Target, a bacterial restriction endonuclease type IV Mrr domain-containing protein: MGKAQRDKGARFEREIVNKLKDQLIPAERVPLSGACGGKFKDDIYAEIPSLKEEQWSFECKKRGDGFKQIYDWIDGSDGLFISADRKETLVVLSFNQFCRLARGKLNAGS

Starting antibody Fv, with its heavy chain (HC) and light chain (LC) each numbered sequentially: VH: QVQLVQSGAEVKKPGASVKVSCKAFGYAFTDYNMHWVRQAPGQGLEWVGWIEIGSGGTNYAQKFQGRVTMTRDTSISTAYMELSRLRSDDTAVYYCARDYGMFVAFNIWGQGTMVTVSS VL: DIQMTQSPSSVSASVGDRVTIACRASESDDLSRNWYQQRPGKAPQLLIYALGFLDSGVPSRFSGSGSGTDFTLTINSLQPEDFATYYCQQPYGDQLTFGGGTKLEIK

Co-folded model of the target and the binder:
């Protein structure tokens, strides 16, 4: 049970990294041994081309039957803004929409 | 204008220590890690270790554990590598290199410091 | 620690040739590799990071690929400035490692 969910999480991280690279976004999994320093706490990193190659870290969460309310709310929209009282507003985007923003536009006449 | 400038060549006797400096220009020094890589004459590249400039935390290659100390002085944007109990096979060019964040790609290198250990 | 074995250790080639340099990891970690170029008497320079992404200013004749334990650097249509030594890098884990290098010489 616990091993199967950890393996599912690791496989999901690899999937996300590969999908980001396919979208021309440099990305990698955070190594468990901490070769990049002990301060990296998230699951993956990506270089955001549209933001002067800033490097962002992301947590990855996968549930077989989870997040239903988030999916219901965003359905048919380009994005979803959420907040709780006295909390920072968050934004939820589909993976493809995030990648469009992260790459920015190709303005050299394609 | 981003660059790393290292201290000059050193000649040492076996058993001595050497401290090489690496001064950073043109970027926010504390935002990046600094690695040290050495190259013996005619040989390949060998990673020595790194220092997280912001925290001062270090990680050393197993081969150098106990003989190497990496430090920095953030007030003058300078990193240091000290290698003690020198032996003749420590003769090498020592490079400092800044990593490219999480990819640990060394995108900026110092010019190298030749350290010669001979009796 | 993951050891990186480069092959060949040296290669002679002519301007215009296509050259492929191999780098093999002792075990798979399902992670990328970086590549460096070192011209004689100079510091190494980053060429490729995150498997196949070119550093700024690197010509498009360079490409990197691979998966599992097998990684390659390919140089299409060699130019005079490409005669150098090339190193792959395993940047992950507690112990970073480089391949032994491949010296590319003019024929």
């Amino acid at each position: 049970m616990g091993k199967a969910q950890r393996d599912k999480g690791a496989r999901f991280e690899r999937e996300i990294v590969n999908k980001l690279k396919d979208q021309l976004i440099p990305a990698e999994r955070v190594p468990l041994s901490g070769a990049c320093g002990g301060k990296f706490k998230d699951d993956i990193y990506a270089e955001i081309p549209s933001l002067k190659e800033e490097q962002w870290s992301f947590e990855c969460k996968k549930r077989g039957d989870g997040f239903k309310q988030i999916y219901d709310w965003i359905d048919g929209s380009d994005g979803l803004f959420i907040s709780a009282d006295r909390k920072e507003t968050l934004v939820v985007l589909s993976f493809n929409q995030f990648c469009r923003l992260a790459r920015g536009k190709l303005n050299a006449g394609s | 204008q981003v660059q790393l400038v290292q201290s000059g060549a050193e000649v040492k006797k076996p058993g001595a220590s050497v401290k090489v400096s690496c001064k950073a220009f043109g970027y926010a020094f504390t935002d990046y890690n600094m690695h040290w890589v050495r190259q013996a004459p005619g040989q390949g590249l060998e990673w020595v270790g790194w220092i997280e400039i912001g925290s001062g935390g270090t990680n050393y290659a197993q081969k150098f554990q106990g003989r190497v100390t990496m430090t920095r002085d953030t007030s003058i944007s300078t990193a240091y590598m000290e290698l003690s109990r020198l032996r003749s096979d420590d003769t090498a060019v020592y490079y400092c290199a800044r990593d490219y964040g999480m990819f640990v790609a060394f995108n900026i290198w110092g010019q190298g410091t030749m350290v010669t250990v001979s009796s | 620690d993951i050891q990186m074995t480069q092959s060949p250790s040296s290669v002679s080639a002519s301007v215009g040739d296509r050259v492929t340099i191999a780098c093999r990891a002792s075990e798979s970690d399902d992670l990328s590799r970086n590549w460096y170029q070192q011209r004689p008497g100079k510091a190494p320079q980053l060429l490729i990071y995150a498997l196949g992404f070119l550093d700024s200013g690197v010509p498009s004749r360079f490409s990197g690929s691979g998966s599992g334990t097998d990684f390659t650097l390919t140089i299409n249509s060699l130019q005079p400035e490409d005669f150098a030594t090339y190193y792959c890098q395993q940047p992950y884990g507690d112990q970073l490692t480089f391949g032994g290098g491949t010296k590319l010489e003019i024929k």

All structures and rankings here come from computational predictions, and none reflects a measured structure or affinity.

Q: How does HC Y100K + LC D94S compare with the starting design?

A: Predicted binding is essentially unchanged, so the start remains the running best. In CDR-H3, Y100 lies against target E47 and hydrogen-bonds to it. Lysine gives up both contacts but keeps the backbone hydrogen bond to target Q55. In CDR-L3, serine drops only a glancing contact with target S33. Neighbouring residues gain contacts, including a backbone hydrogen bond from HC G101 to target K39, which may offset the losses.

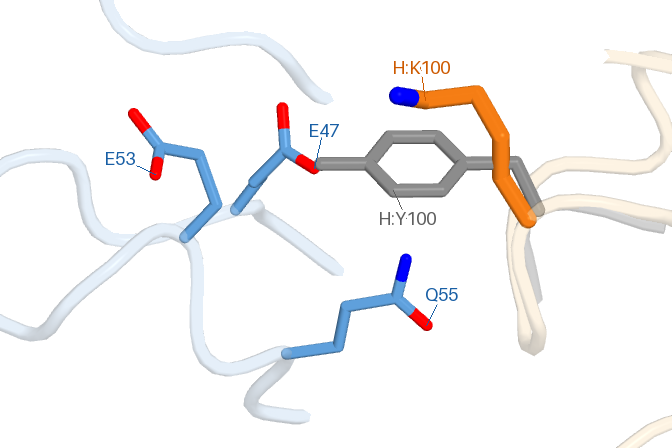
HC Y100K with target E47, E53 and Q55, showing the old side chain in gray, the new one in orange and target residues in blue. Throughout, dashed lines are the polar contacts of just the one model drawn; the text counts only contacts that most of the models share.

Q: What does HC E52D do in CDR-H2?

A: The mutant ranks about level with the running best and is not kept. Glutamate only brushes target K39, and the shorter aspartate makes no lasting contact. With the charge preserved and little contact to lose, the edit seems to matter little in this setting.

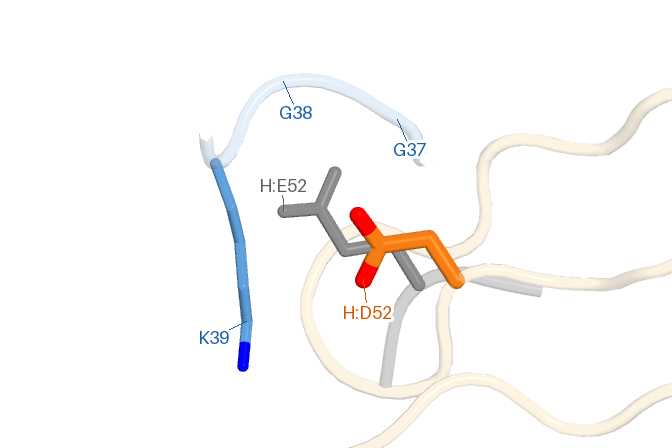
HC E52D beside target G37, G38 and K39.

Q: What follows from LC P91L in CDR-L3?

A: Computed binding goes up, and this mutant becomes the running best. Proline has no stable contact with the target, whereas leucine rests against target P31, and the binder shifts its pose. LC D29 gains a salt bridge to target R6 and a backbone hydrogen bond to target R29. In exchange, some contacts disappear, including the hydrogen bond from LC S32 to target K21, and LC R33 comes close to that like-charged lysine. The new hydrophobic contact and the repositioning probably outweigh these costs together.

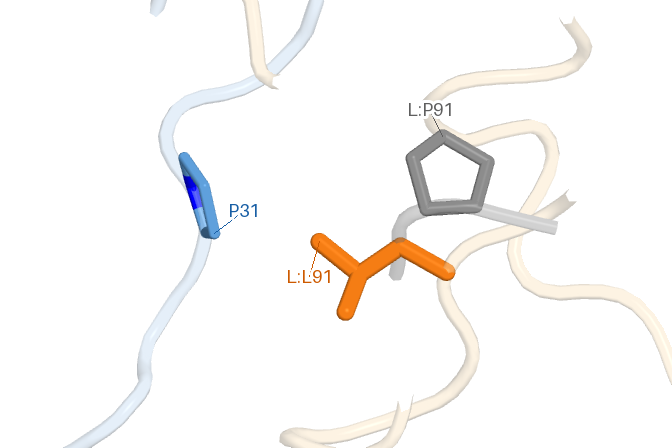
LC P91L with target P31, the old binder superimposed on the new pose.

Q: With L91 in place, how does LC D30T fare?

A: It is predicted to bind worse and is set aside. D30, in CDR-L1, forms a salt bridge with R14 on a target helix, while neutral threonine finds no steady partner. Next door, LC D29 trades its link to target R6 and its backbone bond to target R29 for a salt bridge with R29, which apparently does not make up for the lost charge pair.

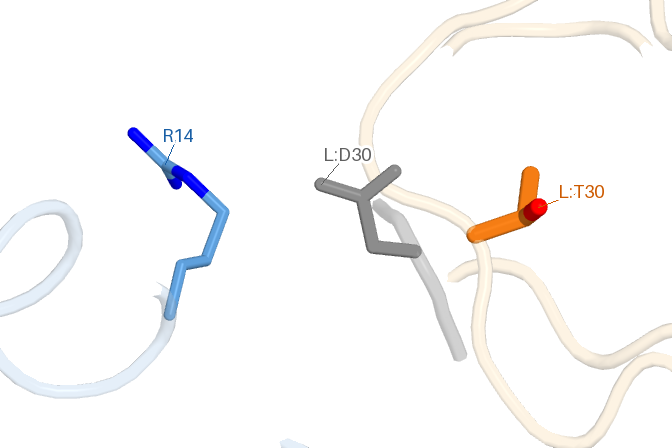
LC D30T and target R14.

Q: What is the effect of the framework edit LC Y49R?

A: Predicted binding is sharply reduced, so tyrosine stays. Y49 both leans on target P26 and hydrogen-bonds to target E47. Arginine forms a salt bridge with E47 but loses the proline contact. Aromatic rings sit well against proline, and the result suggests that a charge pair cannot replace that fit here.

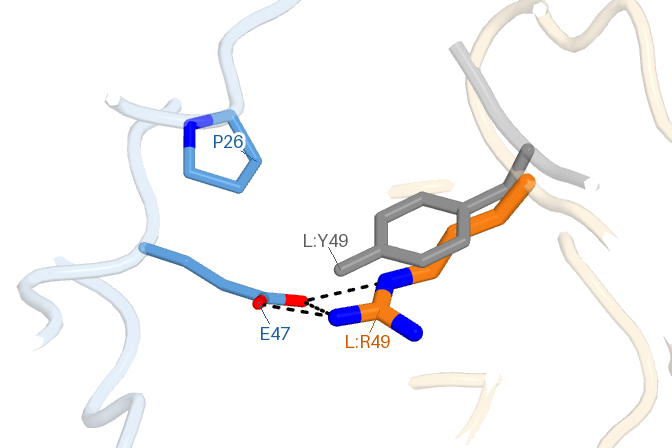
LC Y49R next to target P26 and E47.

Q: How does LC A50V in CDR-L2 rank?

A: It ranks about the same, and the running best keeps alanine. Alanine touches target E28, and the larger valine reaches target K21 as well. Elsewhere, HC F103 picks up target A46, while LC D29 loses its salt bridge to target R6. There seems to be room for valine, but no net benefit.

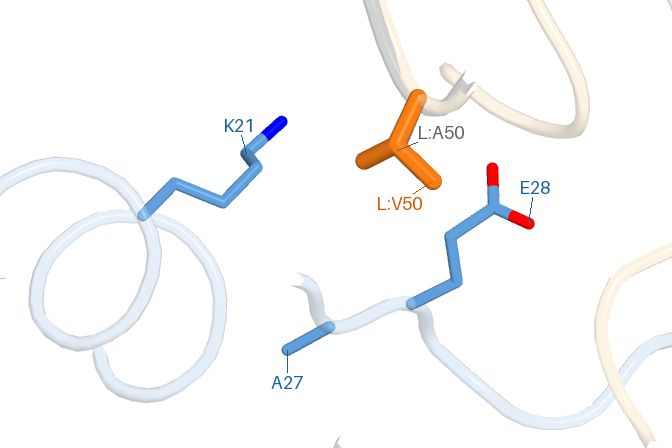
LC A50V among target K21, A27 and E28.

Q: What happens with HC G101T + LC R33K?

A: The pair is far inferior by the score, and neither edit is kept. In CDR-H3, threonine turns glycine's slight contact with target Q55 into a hydrogen bond, but HC M102 loses its backbone bond to the same residue. In CDR-L1, lysine removes the close approach of like charges at target K21, while the bridge from LC D29 to target R6 disappears. Both edits look helpful locally. CDR-H3 may need a backbone shape that glycine allows, though neither edit can be blamed alone.

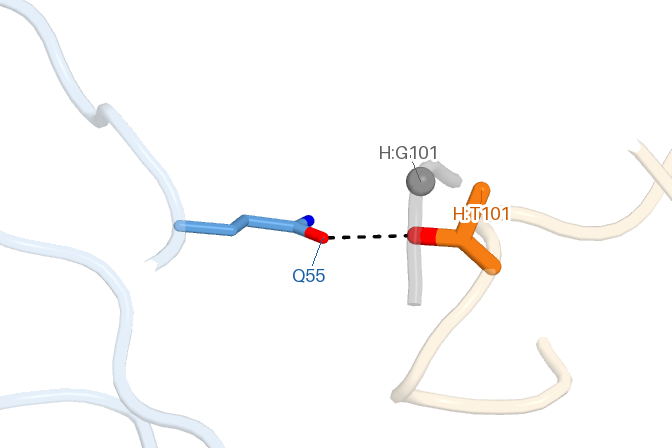
HC G101T with target Q55.

Q: What does LC D29F do in CDR-L1?

A: Computed binding drops steeply, and the running best stands. In this comparison, D29 forms salt bridges with target R6 and R14 and a backbone hydrogen bond to target R29. The mutant cannot be placed reliably on the target, so its contacts are unknown. A bulky, uncharged ring is plausibly a poor match for this cluster of arginines.

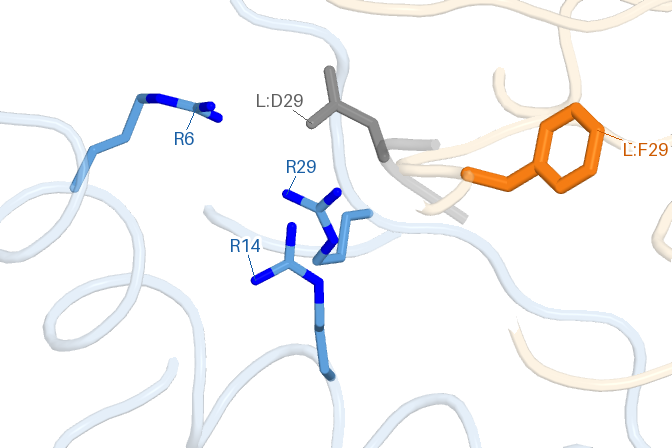
LC D29F, overlaid on the earlier design's pose, with target R6, R14 and R29.

Q: And LC L31Y, in the same loop?

A: This mutant ranks lower, so leucine remains. L31 sits against target R29, whereas tyrosine contacts target E28 and P31 instead. The bridge from LC D29 to target R6 also goes, but LC A50V loses it without a net penalty. The larger ring may fit less well, although the contacts do not settle the cause.

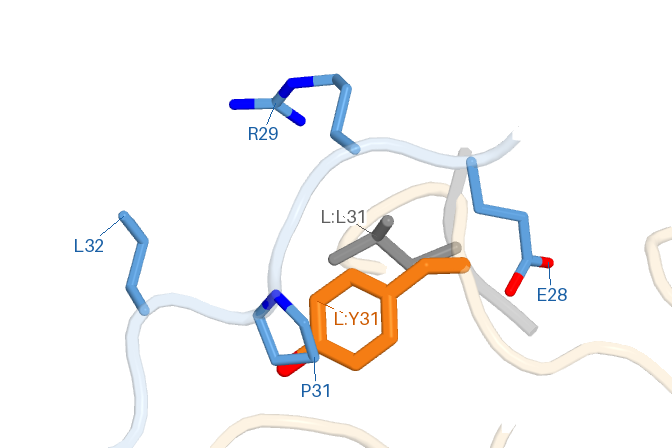
LC L31Y near target E28, R29, P31 and L32.

Q: How does HC W50I + HC E52D perform in CDR-H2?

A: Predicted binding is improved, and both edits enter the running best. In the current pose W50 contacts target S33, while the smaller isoleucine meets target C36. Aspartate keeps glutamate's contact with target G37 and adds a hydrogen bond to the backbone of target G38. HC N33 also gains one to the backbone of target C36. Smaller side chains may let this glycine-rich stretch settle closer. E52D alone makes no clear difference in the starting design and W50I is never tried alone, so the credit belongs to the pair.

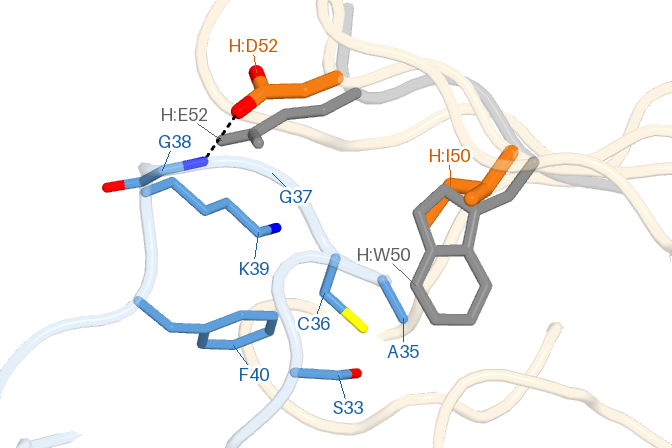
HC W50I + HC E52D with target S33 and A35 through F40.

Q: What comes of LC G52Q in CDR-L2?

A: Computed binding holds roughly steady, and the edit is not carried forward. Glycine makes no regular contact, and glutamine merely grazes target K21, as might be expected at the rim of an interface. HC M102 and HC F103 each lose an interaction with target Y45, at no evident net cost.

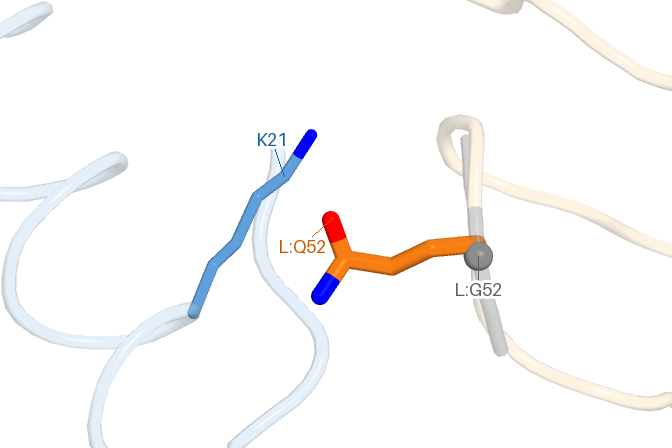
LC G52Q alongside target K21.

Q: Where does HC Y32S + LC Y49D rank?

A: It ranks far lower and is discarded. HC Y32, in CDR-H1, only skims target K39, while LC Y49 engages target P26 and E47. The mutant's placement is too uncertain to describe new contacts. Y49D is the likelier cause, since it removes the ring, as Y49R does, and would put a negative charge near target E47. A contribution from Y32S cannot be excluded.

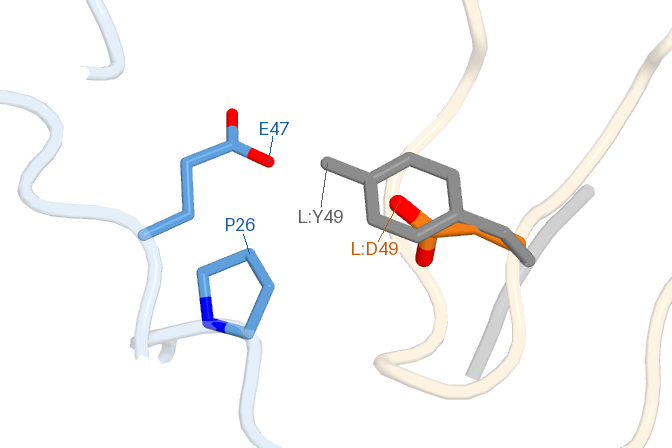
LC Y49D, superimposed on the earlier design's pose, with target P26 and E47.

Q: What does HC D52Y change?

A: Predicted binding is reduced, so aspartate is retained. Tyrosine loses the contact with target G37 and the hydrogen bond to the backbone of target G38, and forms nothing stable in their place. HC N33 and HC I50 also let go of target C36, and HC M102 of target F40. These wider losses suggest that the ring is too bulky for a close fit along this stretch.

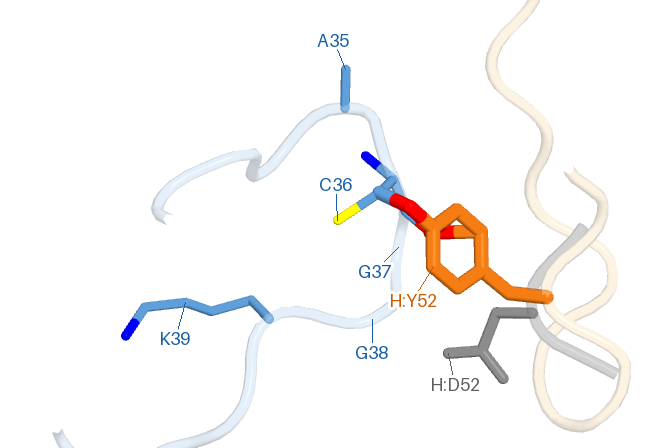
HC D52Y with target A35 through K39.

Q: How does HC V104I in CDR-H3 turn out?

A: It is predicted to bind better and becomes the running best. Valine only just reaches target C36 and Y45, whereas isoleucine, one carbon larger, makes firm contact with C36. LC L31 also regains target E28, while LC D29 loses a backbone hydrogen bond to target R14. The added carbon probably fills a small hydrophobic gap beside the cysteine.

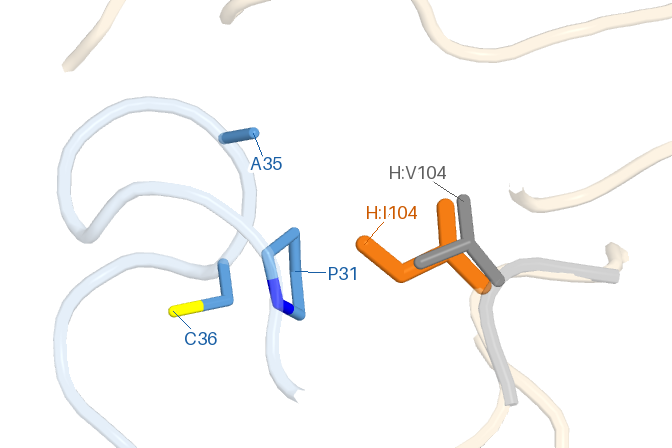
HC V104I near target P31, A35 and C36.

Q: What is the result of LC F53M in CDR-L2?

A: Computed binding goes down, and phenylalanine stays. Its ring covers target K21, L24, I25 and P26, but methionine holds on to only K21 and P26. Contacts from HC N59 and LC D94 to target G34 are also lost, although new hydrogen bonds form to target R6 and R14. A broad, rigid ring seems to suit this largely nonpolar patch better than a slim, flexible chain.

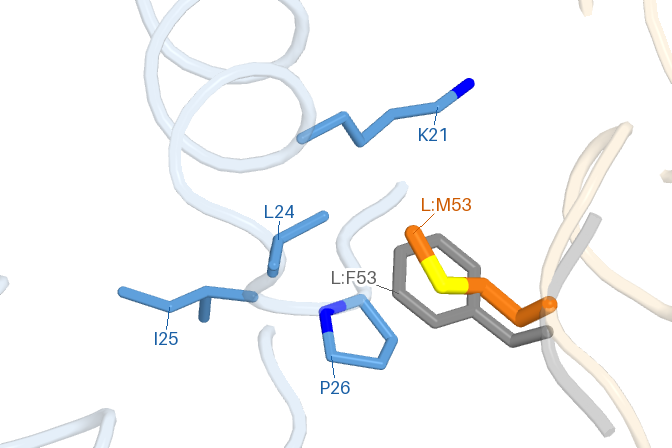
LC F53M with target K21, L24, I25 and P26.

Q: How does LC L31Y behave now that the HC carries I50, D52 and I104?

A: It is predicted to bind much worse and is again left out. Leucine now nestles against target E28, R29 and P31, and tyrosine exchanges E28 for target V30. HC N59 loses its hold on target G34, and LC A50 its backbone hydrogen bond to target K21. Losses on both chains suggest that the larger ring nudges the binder out of a snug fit.

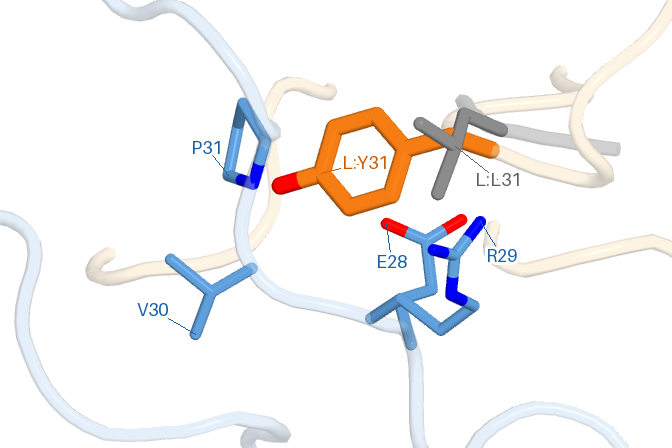
LC L31Y beside target E28, R29, V30 and P31.

The overall best design carries HC W50I + HC E52D + HC V104I + LC P91L. It ranks far higher than the start, and its interface is predicted with confidence.

Its sequence is: VH: QVQLVQSGAEVKKPGASVKVSCKAFGYAFTDYNMHWVRQAPGQGLEWVGIIDIGSGGTNYAQKFQGRVTMTRDTSISTAYMELSRLRSDDTAVYYCARDYGMFIAFNIWGQGTMVTVSS VL: DIQMTQSPSSVSASVGDRVTIACRASESDDLSRNWYQQRPGKAPQLLIYALGFLDSGVPSRFSGSGSGTDFTLTINSLQPEDFATYYCQQLYGDQLTFGGGTKLEIK

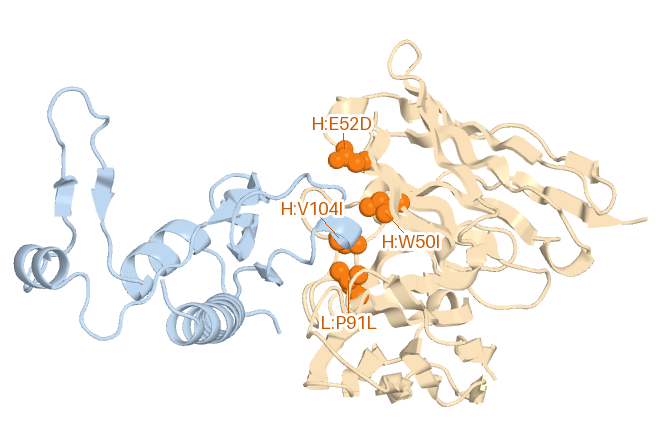
The whole final complex, with the target in pale blue, the binder in pale orange and side chains that differ from the start as orange spheres.

Against this target, the predictions favor aliphatic side chains around target P31 and C36: leucine at LC 31 and LC 91, and isoleucine at HC 104. They also favor HC I50 together with the short, polar HC D52 along target C36 and its neighbouring glycines. Aspartates at LC 29 and LC 30 suit the target's nearby arginines, and aromatic rings at LC 49 and LC 53 suit the surface around target P26. HC M102 and HC F103 make broad contact with the strands bearing target Y45 and Q55, though no mutant tests them.

The predictions argue against bulky aromatics at LC 29, LC 31 and HC 52, against removing the charge of LC D30, and against trading the rings of LC Y49 and LC F53 for charged or flexible side chains. They also disfavor HC G101T + LC R33K, where, as with LC Y49R, a new polar contact comes with much worse predicted binding.